A glutamate on a loop of the target, flanked by a glycine and a histidine, sat where the heavy chain of the starting antibody Fv met it. The light chain lay alongside, against a more hydrophobic stretch of strands and loops. The target was a gastrotropin-like protein from Osmerus, possibly a single domain of it. Every structure and outcome here came from computational prediction, and no binding was measured.

Target sequence: MSFTGKYQMVRKENFDEYMQLHGLNNDLVKKGIDDMWVTEINQNDDFTLTKQFKNRSWTNTFTVGEHCELTSVNGVKFMTTPTIEEGKLKIQYPLYLYTAEVNGDELIETNTIFTKKGSSICYYYSKRI

Starting design: VH: QVQLVQSGAEVKKPGASVKVSCKASGYTFRKRSIHWVRQAPGQGLEYMGWISGKKGTANYAQKFQGRVTMTRDTSISTVYMEVRRLRSDDTAVYYCATLVYSLNVWGQGTLVTVSS VL: DIVMTQSPSSLSASVGDRVTITCRASQNTYGMAHWYQHEPGKAPKLLIYAAFFLAGGVTSRFSGSGSGTDFTLTISTLQPEDFATYYCLQDLSRLGTFGGGTKVDIK

Antibody residues are marked HC (heavy chain) or LC (light chain) and numbered sequentially along each chain, without an antibody numbering scheme. Unmarked residues, such as that glutamate, Glu66, belong to the target. The starting design served as the first lead.

## Design 1: HC Y101I

Predicted affinity was essentially unchanged by HC Y101I. The tyrosine, in CDR-H3, had rested against Lys90, whereas the smaller isoleucine touched Gln92. One contact with a polar side chain replaced another, and the starting design remained the current lead.

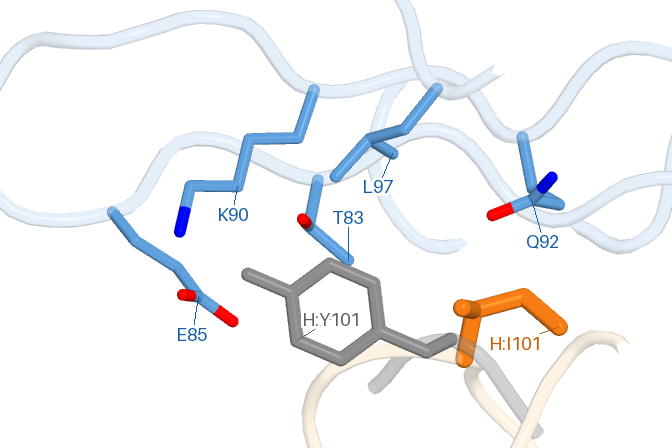
HC Y101I near Lys90 and Gln92, with the old side chain in gray, the new one in orange and target residues in blue. Each close-up shows one of several predicted models, with close polar atoms joined by dashes; only those that persist from model to model count as bonds in the text.

## Design 2: HC K54R and LC F52S

The pair HC K54R and LC F52S scored level with the current lead and was not kept. In CDR-H2, HC Lys54 had formed a salt bridge with Asp46. Arginine, with its broader charged group, also reached Asp45 and hydrogen-bonded to Thr63. In CDR-L2, serine still touched Phe114, as the phenylalanine had. Losses elsewhere, including the backbone hydrogen bond between LC Tyr30 and Leu95, may have offset the new contacts.

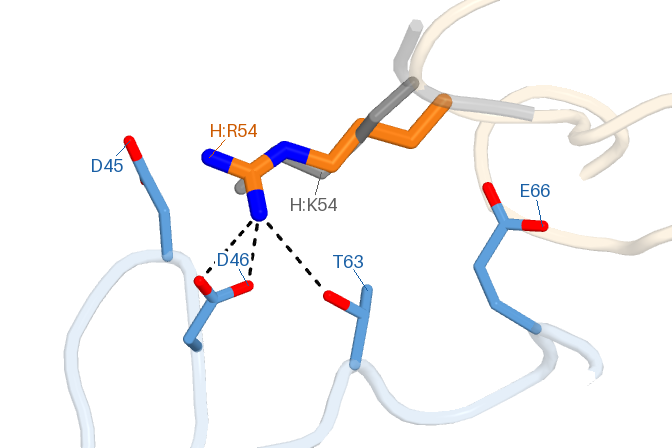
HC K54R with Asp45, Asp46, Thr63 and Glu66.

## Design 3: HC G53N/L99Q

With HC G53N/L99Q, predicted affinity fell sharply, and the complex could not be modelled reliably. HC Gly53 had hydrogen-bonded to Glu66 through its backbone, while HC Leu99 only grazed Thr81. A side chain at the glycine position may have crowded Glu66, though the two swaps were not separated.

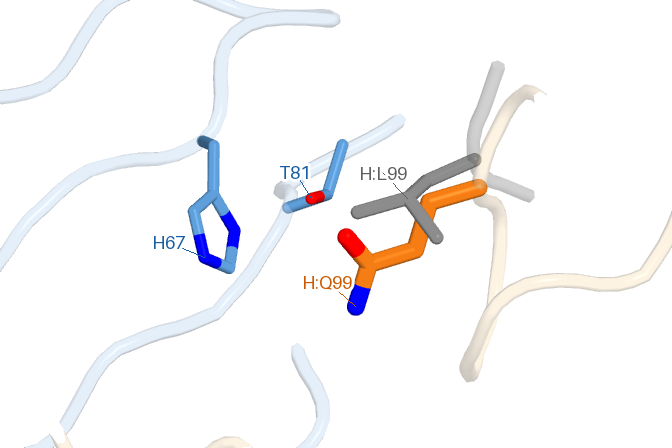
HC L99Q with His67 and Thr81.

## Design 4: HC S33R and LC Y30R

HC S33R with LC Y30R was expected to hurt badly, and no dependable binding arrangement emerged. HC Ser33, in CDR-H1, had hydrogen-bonded to Gly65, Glu66 and His67. LC Tyr30, in CDR-L1, had covered Val76 and Pro94. Arginine was plausibly too long for the first site and too polar for the second, and either could account for the drop.

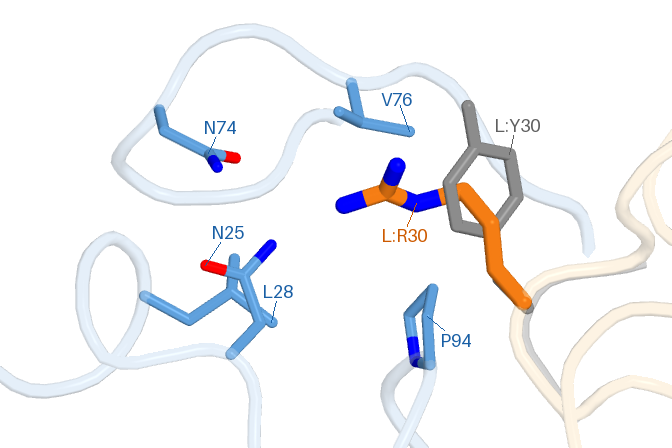
LC Y30R with Val76, Pro94 and neighbouring target residues.

## Design 5: HC L99F

HC L99F made no appreciable difference to predicted affinity. The phenylalanine ring reached His67 and Thr81, improving on the leucine's glancing contact, but HC Lys31 lost its hold on Thr63 and Glu66. Filling this space may simply have shifted contact from one loop to another. The lead kept its leucine.

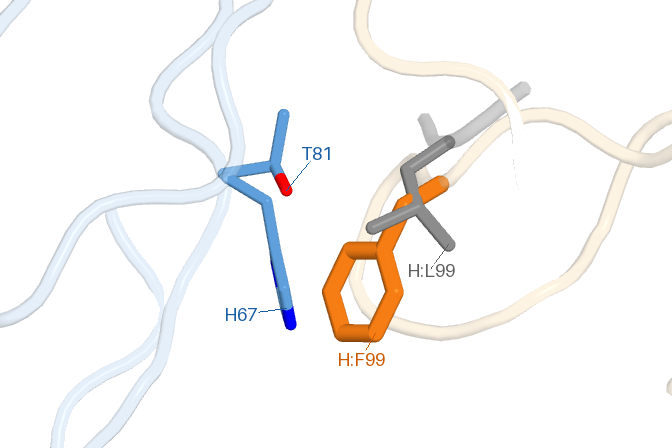
HC L99F beside His67 and Thr81.

## Design 6: HC S33Q/G53R

The double swap HC S33Q/G53R scored far below the current lead, leaving the antibody's placement uncertain. Both original residues were small and held Glu66 partly or wholly through their backbones. Such bonds need a close approach, which the longer side chains probably obstructed, even though arginine could in principle pair with a glutamate.

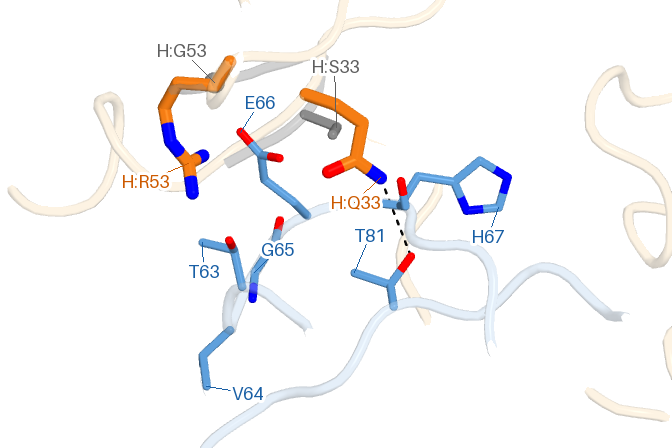
HC S33Q/G53R around Gly65, Glu66 and His67.

## Design 7: HC Y101N

Predicted affinity rose with HC Y101N, which became the current lead. The asparagine contacted Gln92 in place of the tyrosine's Lys90. HC Lys54 added a salt bridge with Asp45 and LC Tyr49 met Gln92, while HC Ser33 and LC Tyr30 each gave up a backbone hydrogen bond.

Isoleucine had also reached Gln92 without benefit, so that contact alone did not explain the gain. A small amide may have suited the polar surroundings of Glu85, Lys90 and Gln92 better than either a large ring or a hydrocarbon side chain.

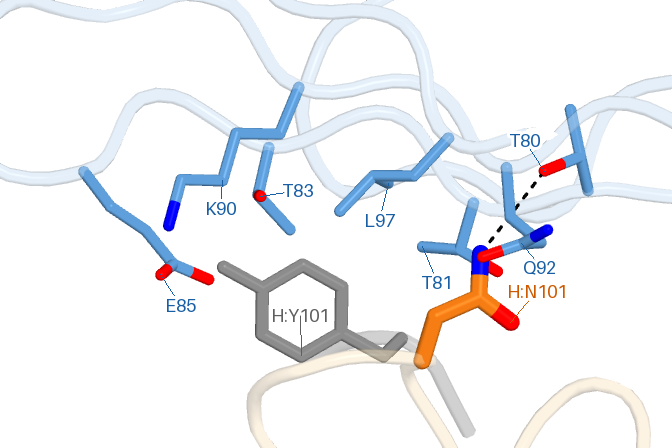
HC Y101N among Glu85, Lys90 and Gln92.

## Design 8: HC K31G/K54R

HC K31G/K54R left predicted affinity about where it was, and neither swap was carried forward. HC Lys31 only brushed the target in this lead, as did the glycine that replaced it. HC Arg54 kept the salt bridge with Asp46 and the backbone bond to Glu66 but missed Asp45. As in design 2, arginine showed no evident advantage over lysine.

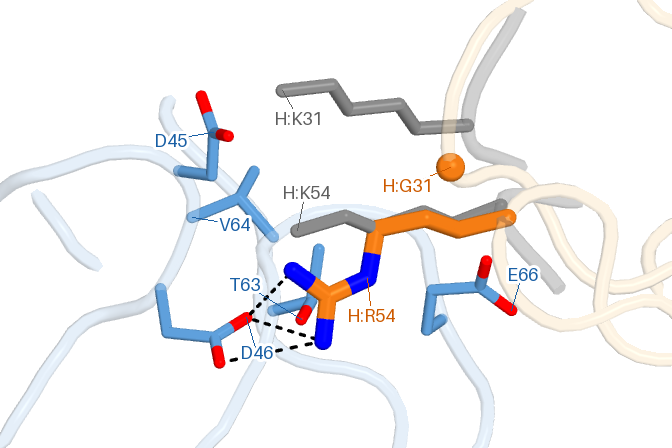
HC K31G/K54R near Asp45, Asp46 and Glu66.

## Design 9: HC L103A

Shortening a CDR-H3 side chain with HC L103A was expected neither to help nor to hurt. The leucine had only skimmed Glu85, and alanine made no lasting contact with the target. There was apparently little to lose here, and the lead stood.

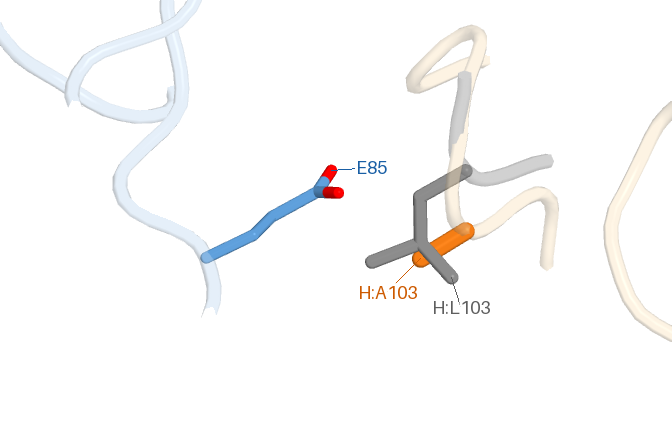
HC L103A near Glu85.

## Design 10: LC Y30M/A50D

A steep fall in predicted affinity followed LC Y30M/A50D, with no trustworthy model of the complex. Methionine replaced the flat ring that had lain over Val76 and Pro94. Aspartate put a charge where LC Ala50 had nestled against Gln92, and burying a charge is usually costly. Either swap could have been responsible.

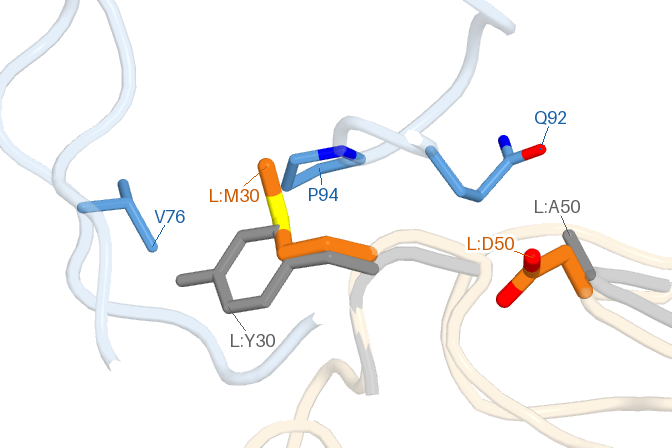
LC Y30M/A50D with Val76, Gln92 and Pro94.

## Design 11: HC L103I

HC L103I scored about the same as the current lead and was set aside. Isoleucine leaned more firmly on Glu85 than leucine had, while the contacts of HC Lys54 with Asp45 and of LC Tyr49 with Gln92 disappeared. Together with the alanine result, this suggested a position indifferent to the shape of its aliphatic side chain.

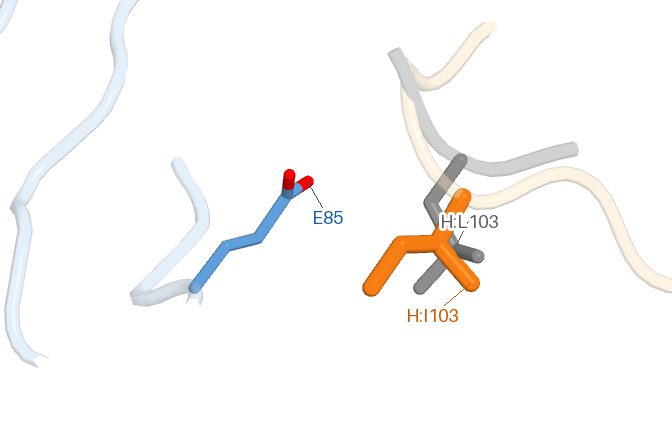
HC L103I beside Glu85.

## Design 12: HC R32D and LC M32Y

Combining HC R32D with LC M32Y sent predicted affinity far down, and the antibody could not be placed with confidence. HC Arg32 had lain against Gly65, so aspartate brought a negative charge toward an already acidic region. LC Met32 had contacted Gln92, where a rigid tyrosine may have fitted less easily than a flexible methionine. Both explanations remained possible.

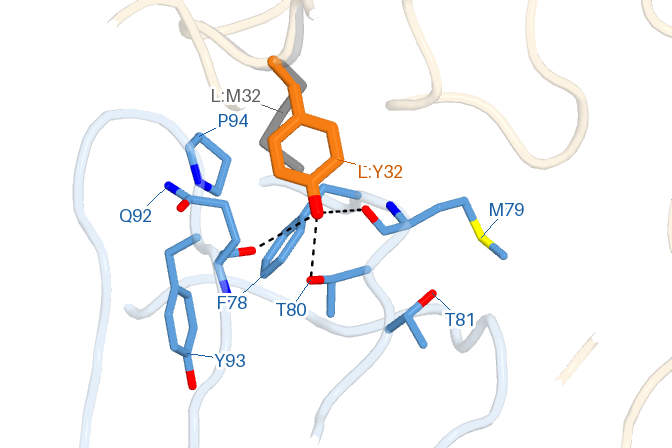
LC M32Y with Phe78, Gln92 and Pro94.

## Design 13: HC S33M and LC Y49T

HC S33M and LC Y49T together scored well below the current lead, by a large margin. Methionine still touched Glu66 and His67, but the serine's hydrogen bonds were all gone. HC His35 also lost His67, and HC Trp50 lost Met79. In the framework, LC Thr49 no longer reached Gln92.

The serine was the likelier cause, since the starting design had managed without that Gln92 contact. Still, each of its replacements had come with a second swap.

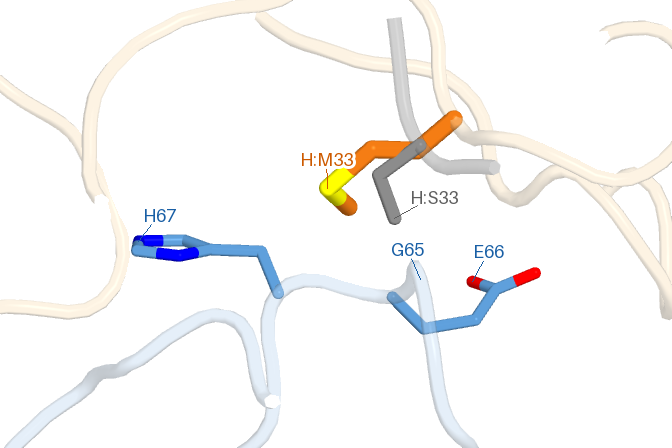
HC S33M with Gly65, Glu66 and His67.

## Design 14: HC S102V and LC F53Y

HC S102V with LC F53Y was expected to hurt considerably. HC Ser102 had hydrogen-bonded to Glu85, which valine, lacking a hydroxyl, hardly touched. LC Tyr53 kept the phenylalanine's contacts with Leu97 and Phe114, reached Gln92, and hydrogen-bonded to the backbones of Leu97 and Thr112. Those additions did not save the design. Depriving the Glu85 carboxylate of a partner may have been costly, although an ill-fitting tyrosine could not be excluded.

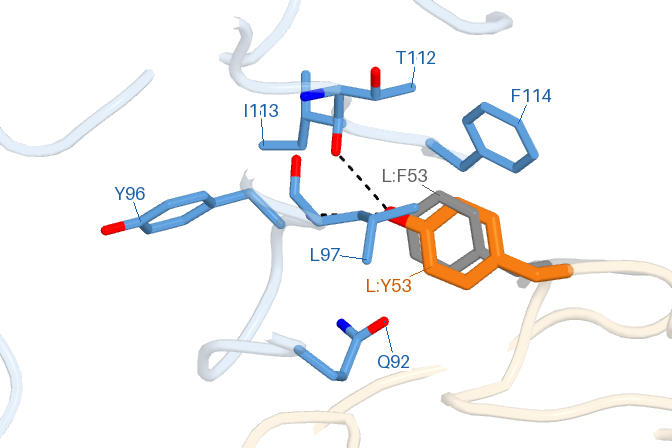
LC F53Y with Gln92, Leu97, Thr112 and Phe114.

## Design 15: LC G31I/F53R

LC G31I/F53R scored above the current lead and took its place, carrying HC Y101N along. LC Gly31 had scarcely met Leu95. Isoleucine packed against it and formed a backbone hydrogen bond with Pro94, and LC Tyr30 now contacted Leu95 too. LC Arg53 retained Phe114 but gave up the phenylalanine's contacts with Leu97 and Thr112. Better coverage of the hydrophobic Pro94–Leu95 loop was a plausible source of the gain, but neither swap was tried alone.

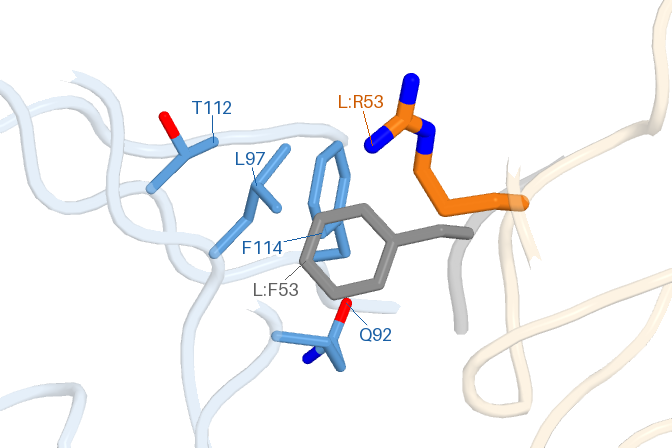
LC F53R with Leu97, Thr112 and Phe114.

## Design 16: HC K31S and LC L92F

With HC K31S and LC L92F, predicted affinity climbed, and both swaps joined the lead. In CDR-L3, phenylalanine preserved the leucine's contact with Phe78 and its backbone bond to Met79, and extended to Val76. HC Ser31 gave up the salt bridge with Asp45 and the contact with Thr63 that the lysine had made in the preceding lead.

Elsewhere, HC Ser52 hydrogen-bonded to Glu66, HC Leu103 met Glu85 and LC Met32 reached Phe78, while LC Ala50 left Gln92. The larger ring may have filled the hydrophobic patch better, though the gain belonged to the pair.

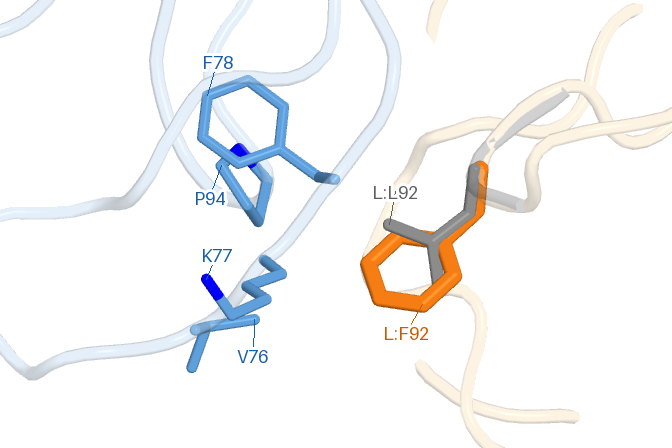
LC L92F with Val76, Phe78 and Pro94.

## What the target wants

Design 16 was the best overall, combining HC K31S/Y101N with LC G31I/F53R/L92F. Its predicted affinity was far above that of the starting design, and its interface was modelled with confidence.

Final design: VH: QVQLVQSGAEVKKPGASVKVSCKASGYTFRSRSIHWVRQAPGQGLEYMGWISGKKGTANYAQKFQGRVTMTRDTSISTVYMEVRRLRSDDTAVYYCATLVNSLNVWGQGTLVTVSS VL: DIVMTQSPSSLSASVGDRVTITCRASQNTYIMAHWYQHEPGKAPKLLIYAAFRLAGGVTSRFSGSGSGTDFTLTISTLQPEDFATYYCLQDFSRLGTFGGGTKVDIK

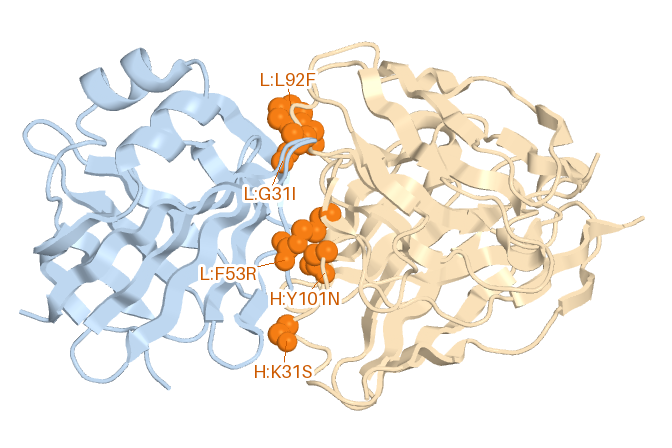
The whole final complex, with the target in pale blue, the antibody in pale orange and side chains that differ from the start as orange spheres.

Around Glu66, the predictions favored small residues that could approach closely and hydrogen-bond: HC Ser33, HC Ser52 and HC Gly53. HC His35 and HC Trp50 lay against His67, and a positive side chain at HC position 54 paired with Asp46. In CDR-H3, they favored a small polar asparagine at position 101 and a serine at 102 to partner Glu85. HC positions 31, 99 and 103 tolerated the alternatives tried, apart from the unresolved case of HC L99Q.

On the light chain, the predictions favored hydrophobic coverage of Val76, Phe78, Pro94 and Leu95 by LC Tyr30, LC Ile31, LC Met32 and LC Phe92, with backbone bonds to Met79 and Pro94. LC Phe52 and LC Arg53 bordered Phe114.

They disfavored designs that enlarged HC Ser33 or HC Gly53, removed the LC Tyr30 ring or the HC Ser102 hydroxyl, or put aspartate at HC position 32 or LC position 50. All of these warnings came from paired swaps, so they mark positions to treat with care without establishing which swap did the damage.